Biochemist: The target is a DUF1801 domain-containing protein from Sneathiella, possibly just one domain of it. What does its site look like?

Structural biologist: It consists mostly of strands and loops, with a little helix. Every structure and binding effect we discuss is computed, not measured.

Biochemist: The target sequence is: MPQYQIENLDIAALYQSYPQNVRHQLLSIRHTIFELSDSSDEIGDIHETLKWGYPSYETKRPKTGTPIRLQWLPKKSQYGVFVHCQTDLIARFRQDHPEQEVDKNRGILFSEKADCPKETIQNFLYQALTYHKSKDNHLSLK

The starting minibinder, our initial parent sequence, is: QSLEELIRKLRRLIREIKRIVREKGSSRQVESLLREARRLVRENRTEELIDEMFDADDFLYENED

Co-folded model of the target and the binder:
Amino acid sequence: MPQYQIENLDIAALYQSYPQNVRHQLLSIRHTIFELSDSSDEIGDIHETLKWGYPSYETKRPKTGTPIRLQWLPKKSQYGVFVHCQTDLIARFRQDHPEQEVDKNRGILFSEKADCPKETIQNFLYQALTYHKSKDNHLSLK
Amino acid sequence: QSLEELIRKLRRLIREIKRIVREKGSSRQVESLLREARRLVRENRTEELIDEMFDADDFLYENED
């Protein structure tokens, strides 16, 4: 059986509808999210849902991070990894990766035909999935 | 309505939702405002309105237990 099967059929159909490279890259990022949760005591269980047509990944039992969304942006010919815009995750990412295109304070963007850099994205995902474990994180929810 | 007007309306709804949640106010009122916000996005579906709606969704996630 493949690891981390997609249980929600609407989500599975959505990924299957994407262009081949977009599907491959976003499914690889999805796999990394689950793999990080399995391999780290600092990350809660991953809850996969569909929000506004985009797969969303939340930590639960315990809630350790902030939601992650994976998006295909056909009008821009891009795909991306998105987080809550009031976190400092994108601001911190820009300091370390100034040449990488980002979407304001909420997303990292890639051309539809480009590979995402695996180690770079894994590090970003880990920071998002452990967001509530760091005293340096700034979440503006007040 | 122009896209700019819709964004301003959605932002006002989201600000009110956030205020009520922070004050631990009426969940019925929050649900009513959320219904209106979601209706706005559904009826005028654009990337900009969806982005604004994700701010509300993420806020609610962060403020649930």

What does p.Glu16Lys/p.Ile20Leu do to this binder?

Structural biologist: Predicted affinity is essentially unchanged. Both positions lie in helix 1, with no lasting target contact before or after. The parent sequence stays.

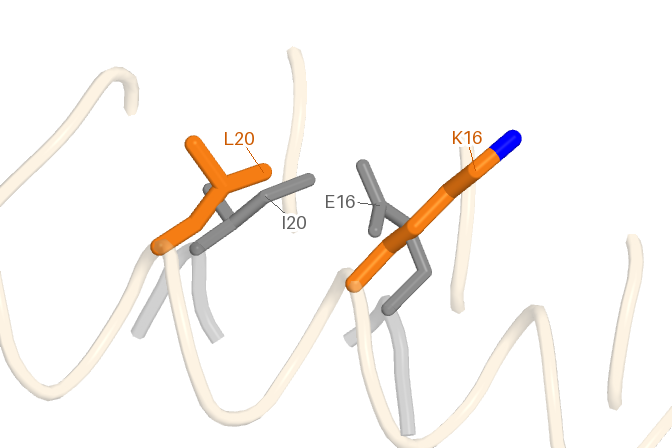
Binder mutations p.Glu16Lys/p.Ile20Leu, with old side chains gray and new ones orange; target residues, blue in these close-ups, are too distant to appear. In every panel, a dashed line is a polar contact in that particular model; the text goes by what most predictions agree on, which may be fewer bonds.

Biochemist: And p.Phe59Asp/p.Glu64Ala?

Structural biologist: The modelled interaction gets weaker, and the mutant cannot be placed reliably, so it is dropped. In the parent sequence, Phe59 on helix 3 grazes target His84, and Glu64 in the tail hydrogen-bonds through its backbone to target Lys63. Those contacts offer no clear explanation.

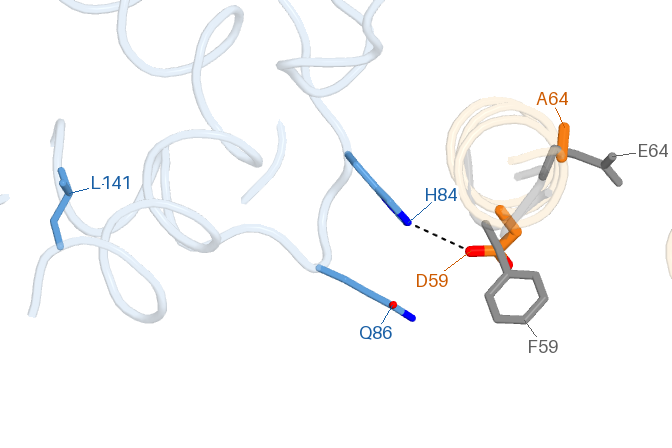
Mutations p.Phe59Asp/p.Glu64Ala near target His84, Gln86 and Leu141.

Biochemist: What about p.Arg38Lys/p.Asp58Val?

Structural biologist: The modelled interface improves, making this the parent sequence. On helix 2, Lys38 rests against target Trp52 as arginine did. On helix 3, Val58 gives up aspartate's salt bridge to target Arg69, keeps touching target His84 and adds target Pro67. A small nonpolar group may suit those rings, though neither mutation is isolated. Binder Glu47 and Asp55 also gain hydrogen bonds to target Tyr54 and His84, respectively.

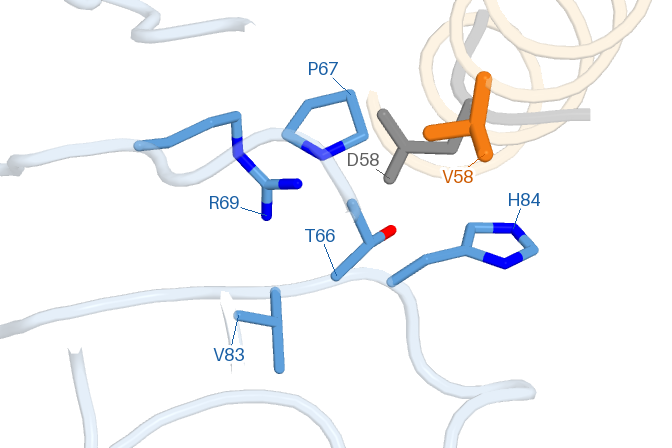
Mutation p.Asp58Val beside target Pro67, Arg69 and His84.

Biochemist: How does p.Glu47Met/p.Ile50Leu fare?

Structural biologist: Predicted affinity is higher, and both helix 3 mutations join the parent sequence. Position 47 trades its hydrogen bond to target Tyr54 for packing against target Arg106, while Leu50 still meets target Trp52. Methionine may fit along the arginine's long side chain, but the credit belongs to the pair.

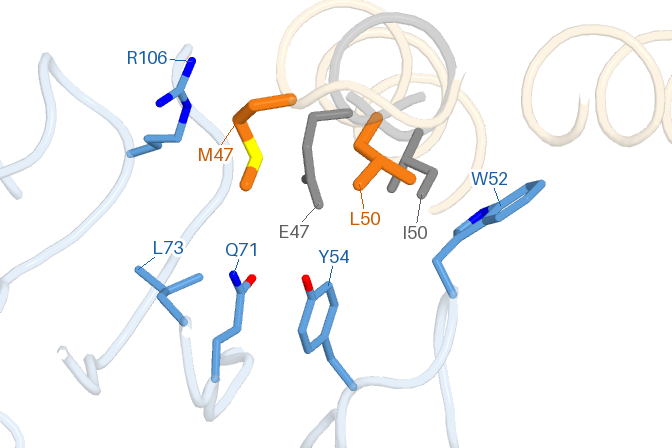
Mutations p.Glu47Met/p.Ile50Leu near target Trp52, Tyr54 and Arg106.

Biochemist: What comes of p.Val41Leu/p.Arg45Gln/p.Asp51Lys/p.Glu64Asp?

Structural biologist: The modelled interface deteriorates sharply, with no dependable binding position, so none is kept. In the parent sequence, Val41 touches target Trp52, and loop residue Arg45 hydrogen-bonds to that tryptophan's backbone. Binder Asp51 and Glu64 form salt bridges with target Arg106 and Lys60, respectively. Lysine at 51 could repel the arginine, but any of the four might contribute.

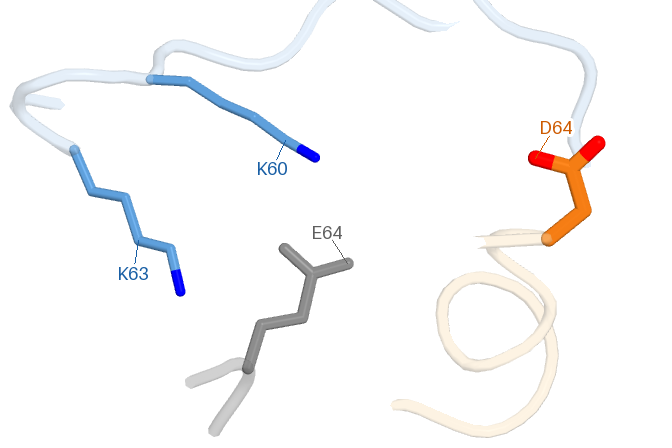
Mutation p.Glu64Asp, overlaid on the parent sequence's pose, near target Lys60 and Lys63.

Biochemist: And p.Lys38Tyr/p.Tyr61Lys/p.Glu62Tyr/p.Glu64Trp?

Structural biologist: Predicted affinity is much lower and the placement uncertain, so the parent sequence stands. Binder Tyr61, late in helix 3, normally nestles among target Glu58, Lys60, Lys63 and Pro67 and hydrogen-bonds to target Thr59. Binder Glu62 hydrogen-bonds to target His132. Losing the tyrosine's broad ring and hydroxyl is plausibly costly, although the other mutations cloud that inference.

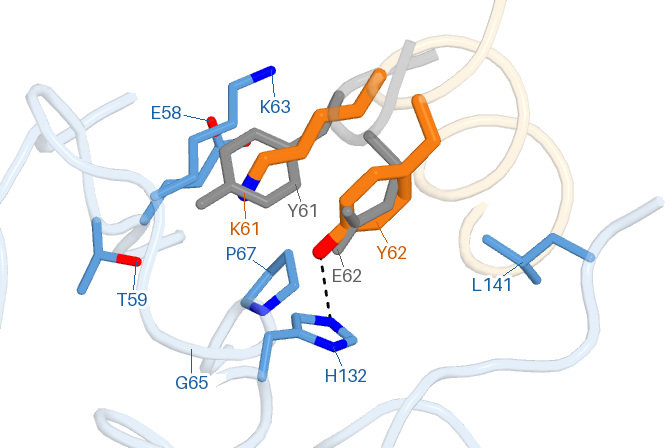
Mutations p.Tyr61Lys/p.Glu62Tyr near target Thr59, Lys63, Pro67 and His132.

Biochemist: What happens with p.Val41Leu/p.Phe54Met/p.Ala56Leu/p.Glu64Ser?

Structural biologist: The modelled interaction gets stronger, and all four enter the parent sequence. Binder Phe54 lay against target Trp52, Tyr54 and Arg69; Met54 keeps the arginine and reaches target Val83 and His84, perhaps through its flexibility. Leu41 maintains contact with target Trp52, which Leu56 now brushes and Leu34 joins, while Leu50 shifts to target Tyr54. Ser64 forfeits the salt bridge but retains the backbone bond to target Lys63. Individual contributions remain unresolved.

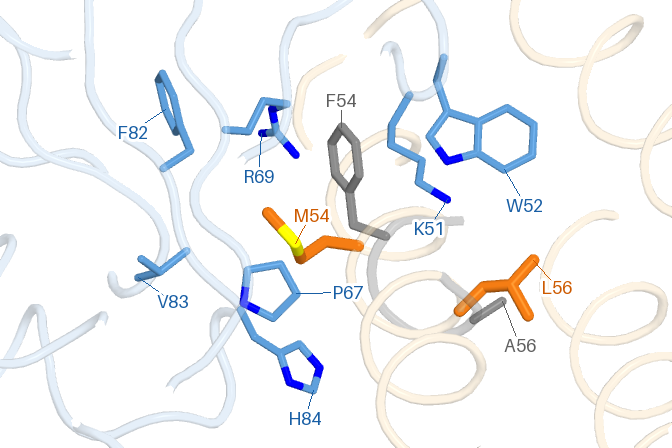
Mutations p.Phe54Met/p.Ala56Leu near target Trp52, Arg69, Val83 and His84.

Biochemist: How about p.Thr46Ser/p.Glu52Ile?

Structural biologist: Predicted affinity is far lower, with no trustworthy arrangement of the complex, and the mutant is discarded. Neither binder residue, in the loop or helix 3, had a persistent target contact, so contacts leave this unexplained.

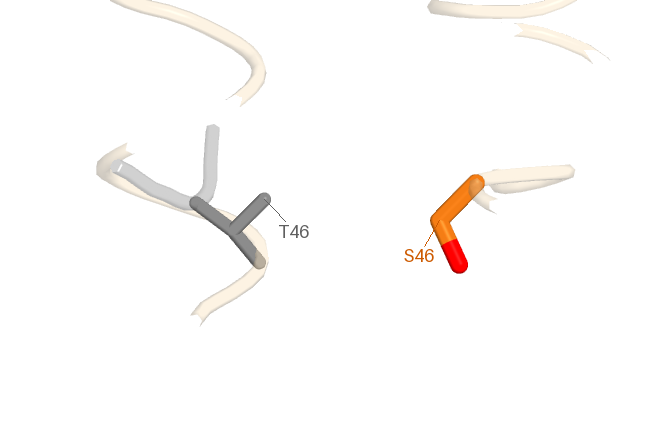
Mutation p.Thr46Ser, overlaid on the parent sequence's pose, with no target residue close enough to draw.

Biochemist: And p.Ile20Leu/p.Leu40Val?

Structural biologist: The modelled interface is about as good as before, and the parent sequence stays. These conservative swaps in helices 1 and 2 involve no regular target contact, old or new.

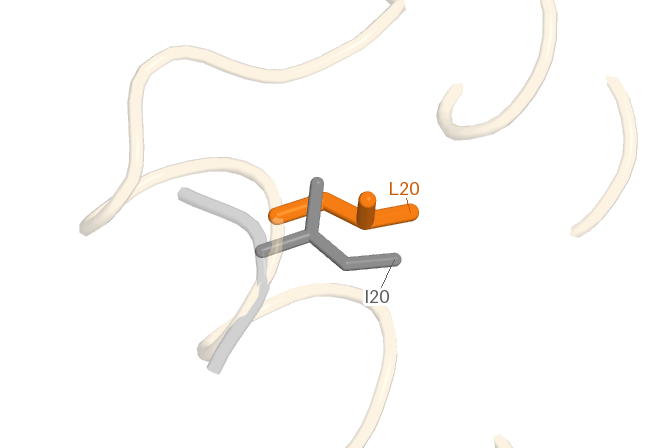
Mutation p.Ile20Leu, with no target residue near enough to show.

Biochemist: What does p.Glu48Arg/p.Leu56Tyr do?

Structural biologist: The modelled interaction gets much weaker, so neither is retained. Binder Glu48, early in helix 3, formed a salt bridge with target Lys104; arginine merely skims target Arg106. Tyr56 does settle against target Trp52, but binder Met54 moves from target Arg69 to Pro67. Losing an acid beside this basic patch may outweigh the added packing.

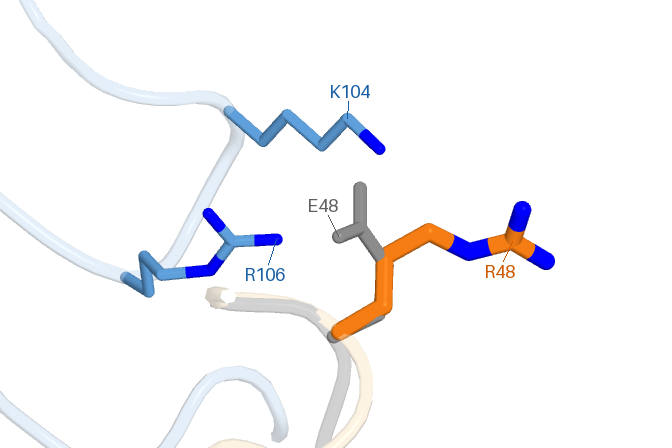
Mutation p.Glu48Arg near target Lys104 and Arg106.

Biochemist: What about p.Leu50Phe/p.Asp55Asn?

Structural biologist: The modelled interface deteriorates, and the parent sequence is kept. Binder Phe50 touches target Trp52 as well as Tyr54, but Asn55 lacks aspartate's hydrogen bond to target His84. Binder Glu48 also loses its salt bridge, and binder Asp57 its packing against target Trp52. Extra aromatic contact apparently fails to compensate.

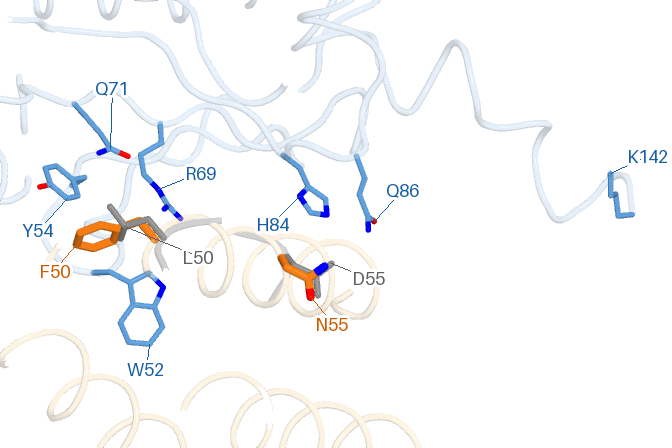
Mutations p.Leu50Phe/p.Asp55Asn near target Trp52, Tyr54 and His84.

Biochemist: And p.Lys18Gln/p.Asp51Gln?

Structural biologist: Predicted affinity is substantially lower, so both are dropped. Gln18 in helix 1 gains a hydrogen bond to the backbone of target Lys142, but Gln51 offers target Arg106 a hydrogen bond in place of a salt bridge. Binder Met47 loses target Phe82 and Arg106, and the bridge from binder Glu48 disappears. Together with the earlier lysine mutant, this suggests position 51 needs negative charge.

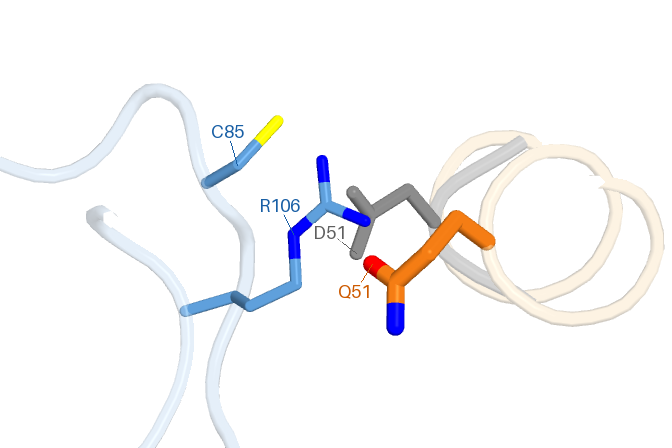
Mutation p.Asp51Gln near target Cys85 and Arg106.

Biochemist: How does p.Arg22Glu/p.Asp57Leu turn out?

Structural biologist: The modelled interaction gets far weaker, with the binding position in doubt, and the mutant is set aside. Binder Arg22 only grazed target Leu141, whereas Asp57 on helix 3 lay against target Lys51 and Trp52 and hydrogen-bonded to the tryptophan. Leucine's side chain cannot form that bond, a likely but unproven cause.

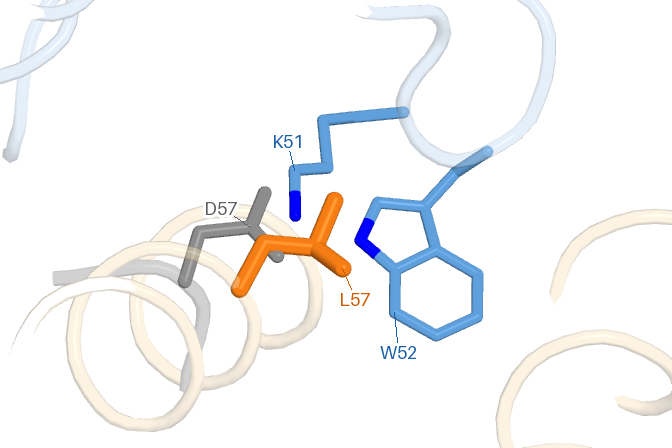
Mutation p.Asp57Leu, overlaid on the parent sequence's pose, beside target Lys51 and Trp52.

Biochemist: What about p.Met53Ala/p.Met54Phe?

Structural biologist: The modelled interface deteriorates markedly, leaving the parent sequence in place. Binder Ala53 still touches target Trp52 and adds a backbone hydrogen bond to it. Phe54 keeps methionine's partners and adds target Pro67, but binder Glu48 loses its salt bridge. Alanine may cover the tryptophan less fully, though the contacts explain the large loss poorly.

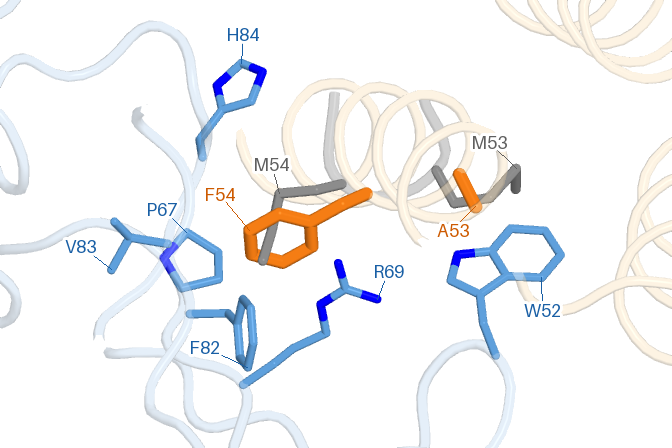
Mutations p.Met53Ala/p.Met54Phe near target Trp52, Pro67, Arg69 and His84.

Biochemist: And p.Met47Asp/p.Met53Ala?

Structural biologist: Predicted affinity is lower, so the parent sequence holds. Binder Met47 lay against target Gln71, Phe82 and Arg106. Aspartate instead forms salt bridges with target Lys76 and Arg106, but sits near the like charge of target Asp103. Ala53 stays on target Trp52, while binder Leu34 leaves it and Glu48 loses its bridge. Since glutamate at 47 also belonged to a weaker predicted binder, nonpolar packing may suit this position better.

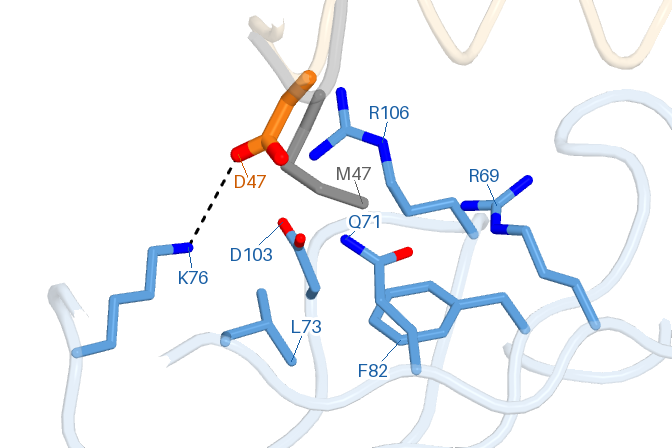
Mutation p.Met47Asp among target Lys76, Phe82, Asp103 and Arg106.

Biochemist: What does p.Glu48Met/p.Val58Ala give?

Structural biologist: A much weaker modelled interaction, so neither is carried forward. Binder Met48 has no stable contact to replace the bridge to target Lys104. Ala58 keeps target His84 but no longer reaches target Pro67. Lost charge, lost bulk or both could be responsible.

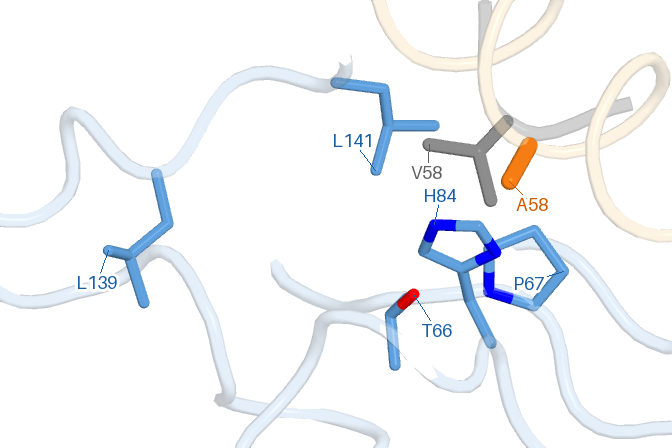
Mutation p.Val58Ala near target Pro67 and His84.

Biochemist: And p.Glu4Arg/p.Met53Ala/p.Met54Glu/p.Ser64Glu?

Structural biologist: The modelled interface deteriorates greatly, and the mutant is dropped. Binder position 4 still has no steady contact, and Ala53 remains on target Trp52. Glu54 and Glu64 form salt bridges with target Arg69 and Lys60, respectively. However, position 54 loses target Val83, binder Leu34 leaves target Trp52, and binder Asp55 loses its hydrogen bond. The new charge pairs seemingly cannot offset those losses.

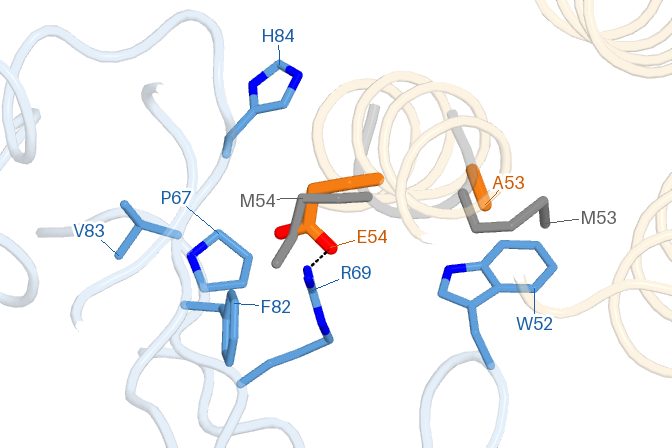
Mutations p.Met53Ala/p.Met54Glu near target Trp52, Arg69, Val83 and His84.

Biochemist: Which design is best overall?

Structural biologist: The parent sequence carrying p.Arg38Lys/p.Val41Leu/p.Glu47Met/p.Ile50Leu/p.Phe54Met/p.Ala56Leu/p.Asp58Val/p.Glu64Ser. Its interface is confidently modelled, and its predicted affinity is far higher than the starting binder's.

Its sequence is: QSLEELIRKLRRLIREIKRIVREKGSSRQVESLLREAKRLLRENRTMELLDEMMDLDVFLYENSD

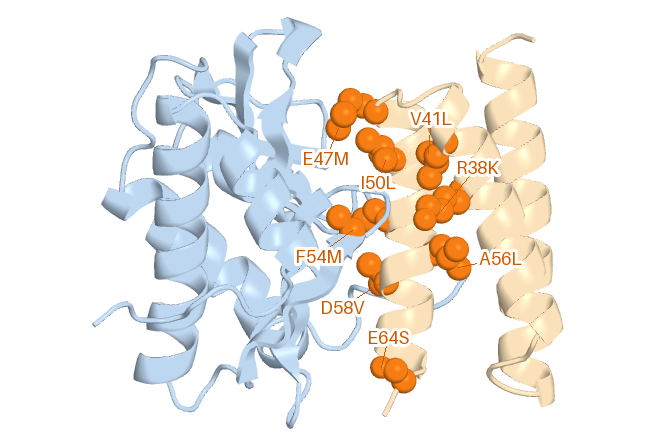
The whole final complex, with the target pale blue, the binder pale orange and side chains that differ from the start as orange spheres.

Biochemist: So what does this target want from a binder?

Structural biologist: The predictions favor an interface carried mainly by helix 3, though combined mutations make each preference tentative. Binder Leu34, Leu41 and Met53 supply nonpolar cover for target Trp52, with Arg45 and Asp57 adding hydrogen bonds. Medium-sized nonpolar side chains suit positions 47, 50, 54 and 58, against target Phe82, Tyr54, Val83 and Pro67, respectively. Acids suit 48, 51 and 55, facing target Lys104, Arg106 and His84. Binder Tyr61 provides a ring and hydrogen bonds around target Thr59 and Lys63.

The predictions argue against neutralizing or reversing those acids, shrinking 53 or 58 to alanine, replacing Asp57 or Tyr61, and trading nonpolar packing at 47, 54 or 58 for a salt bridge.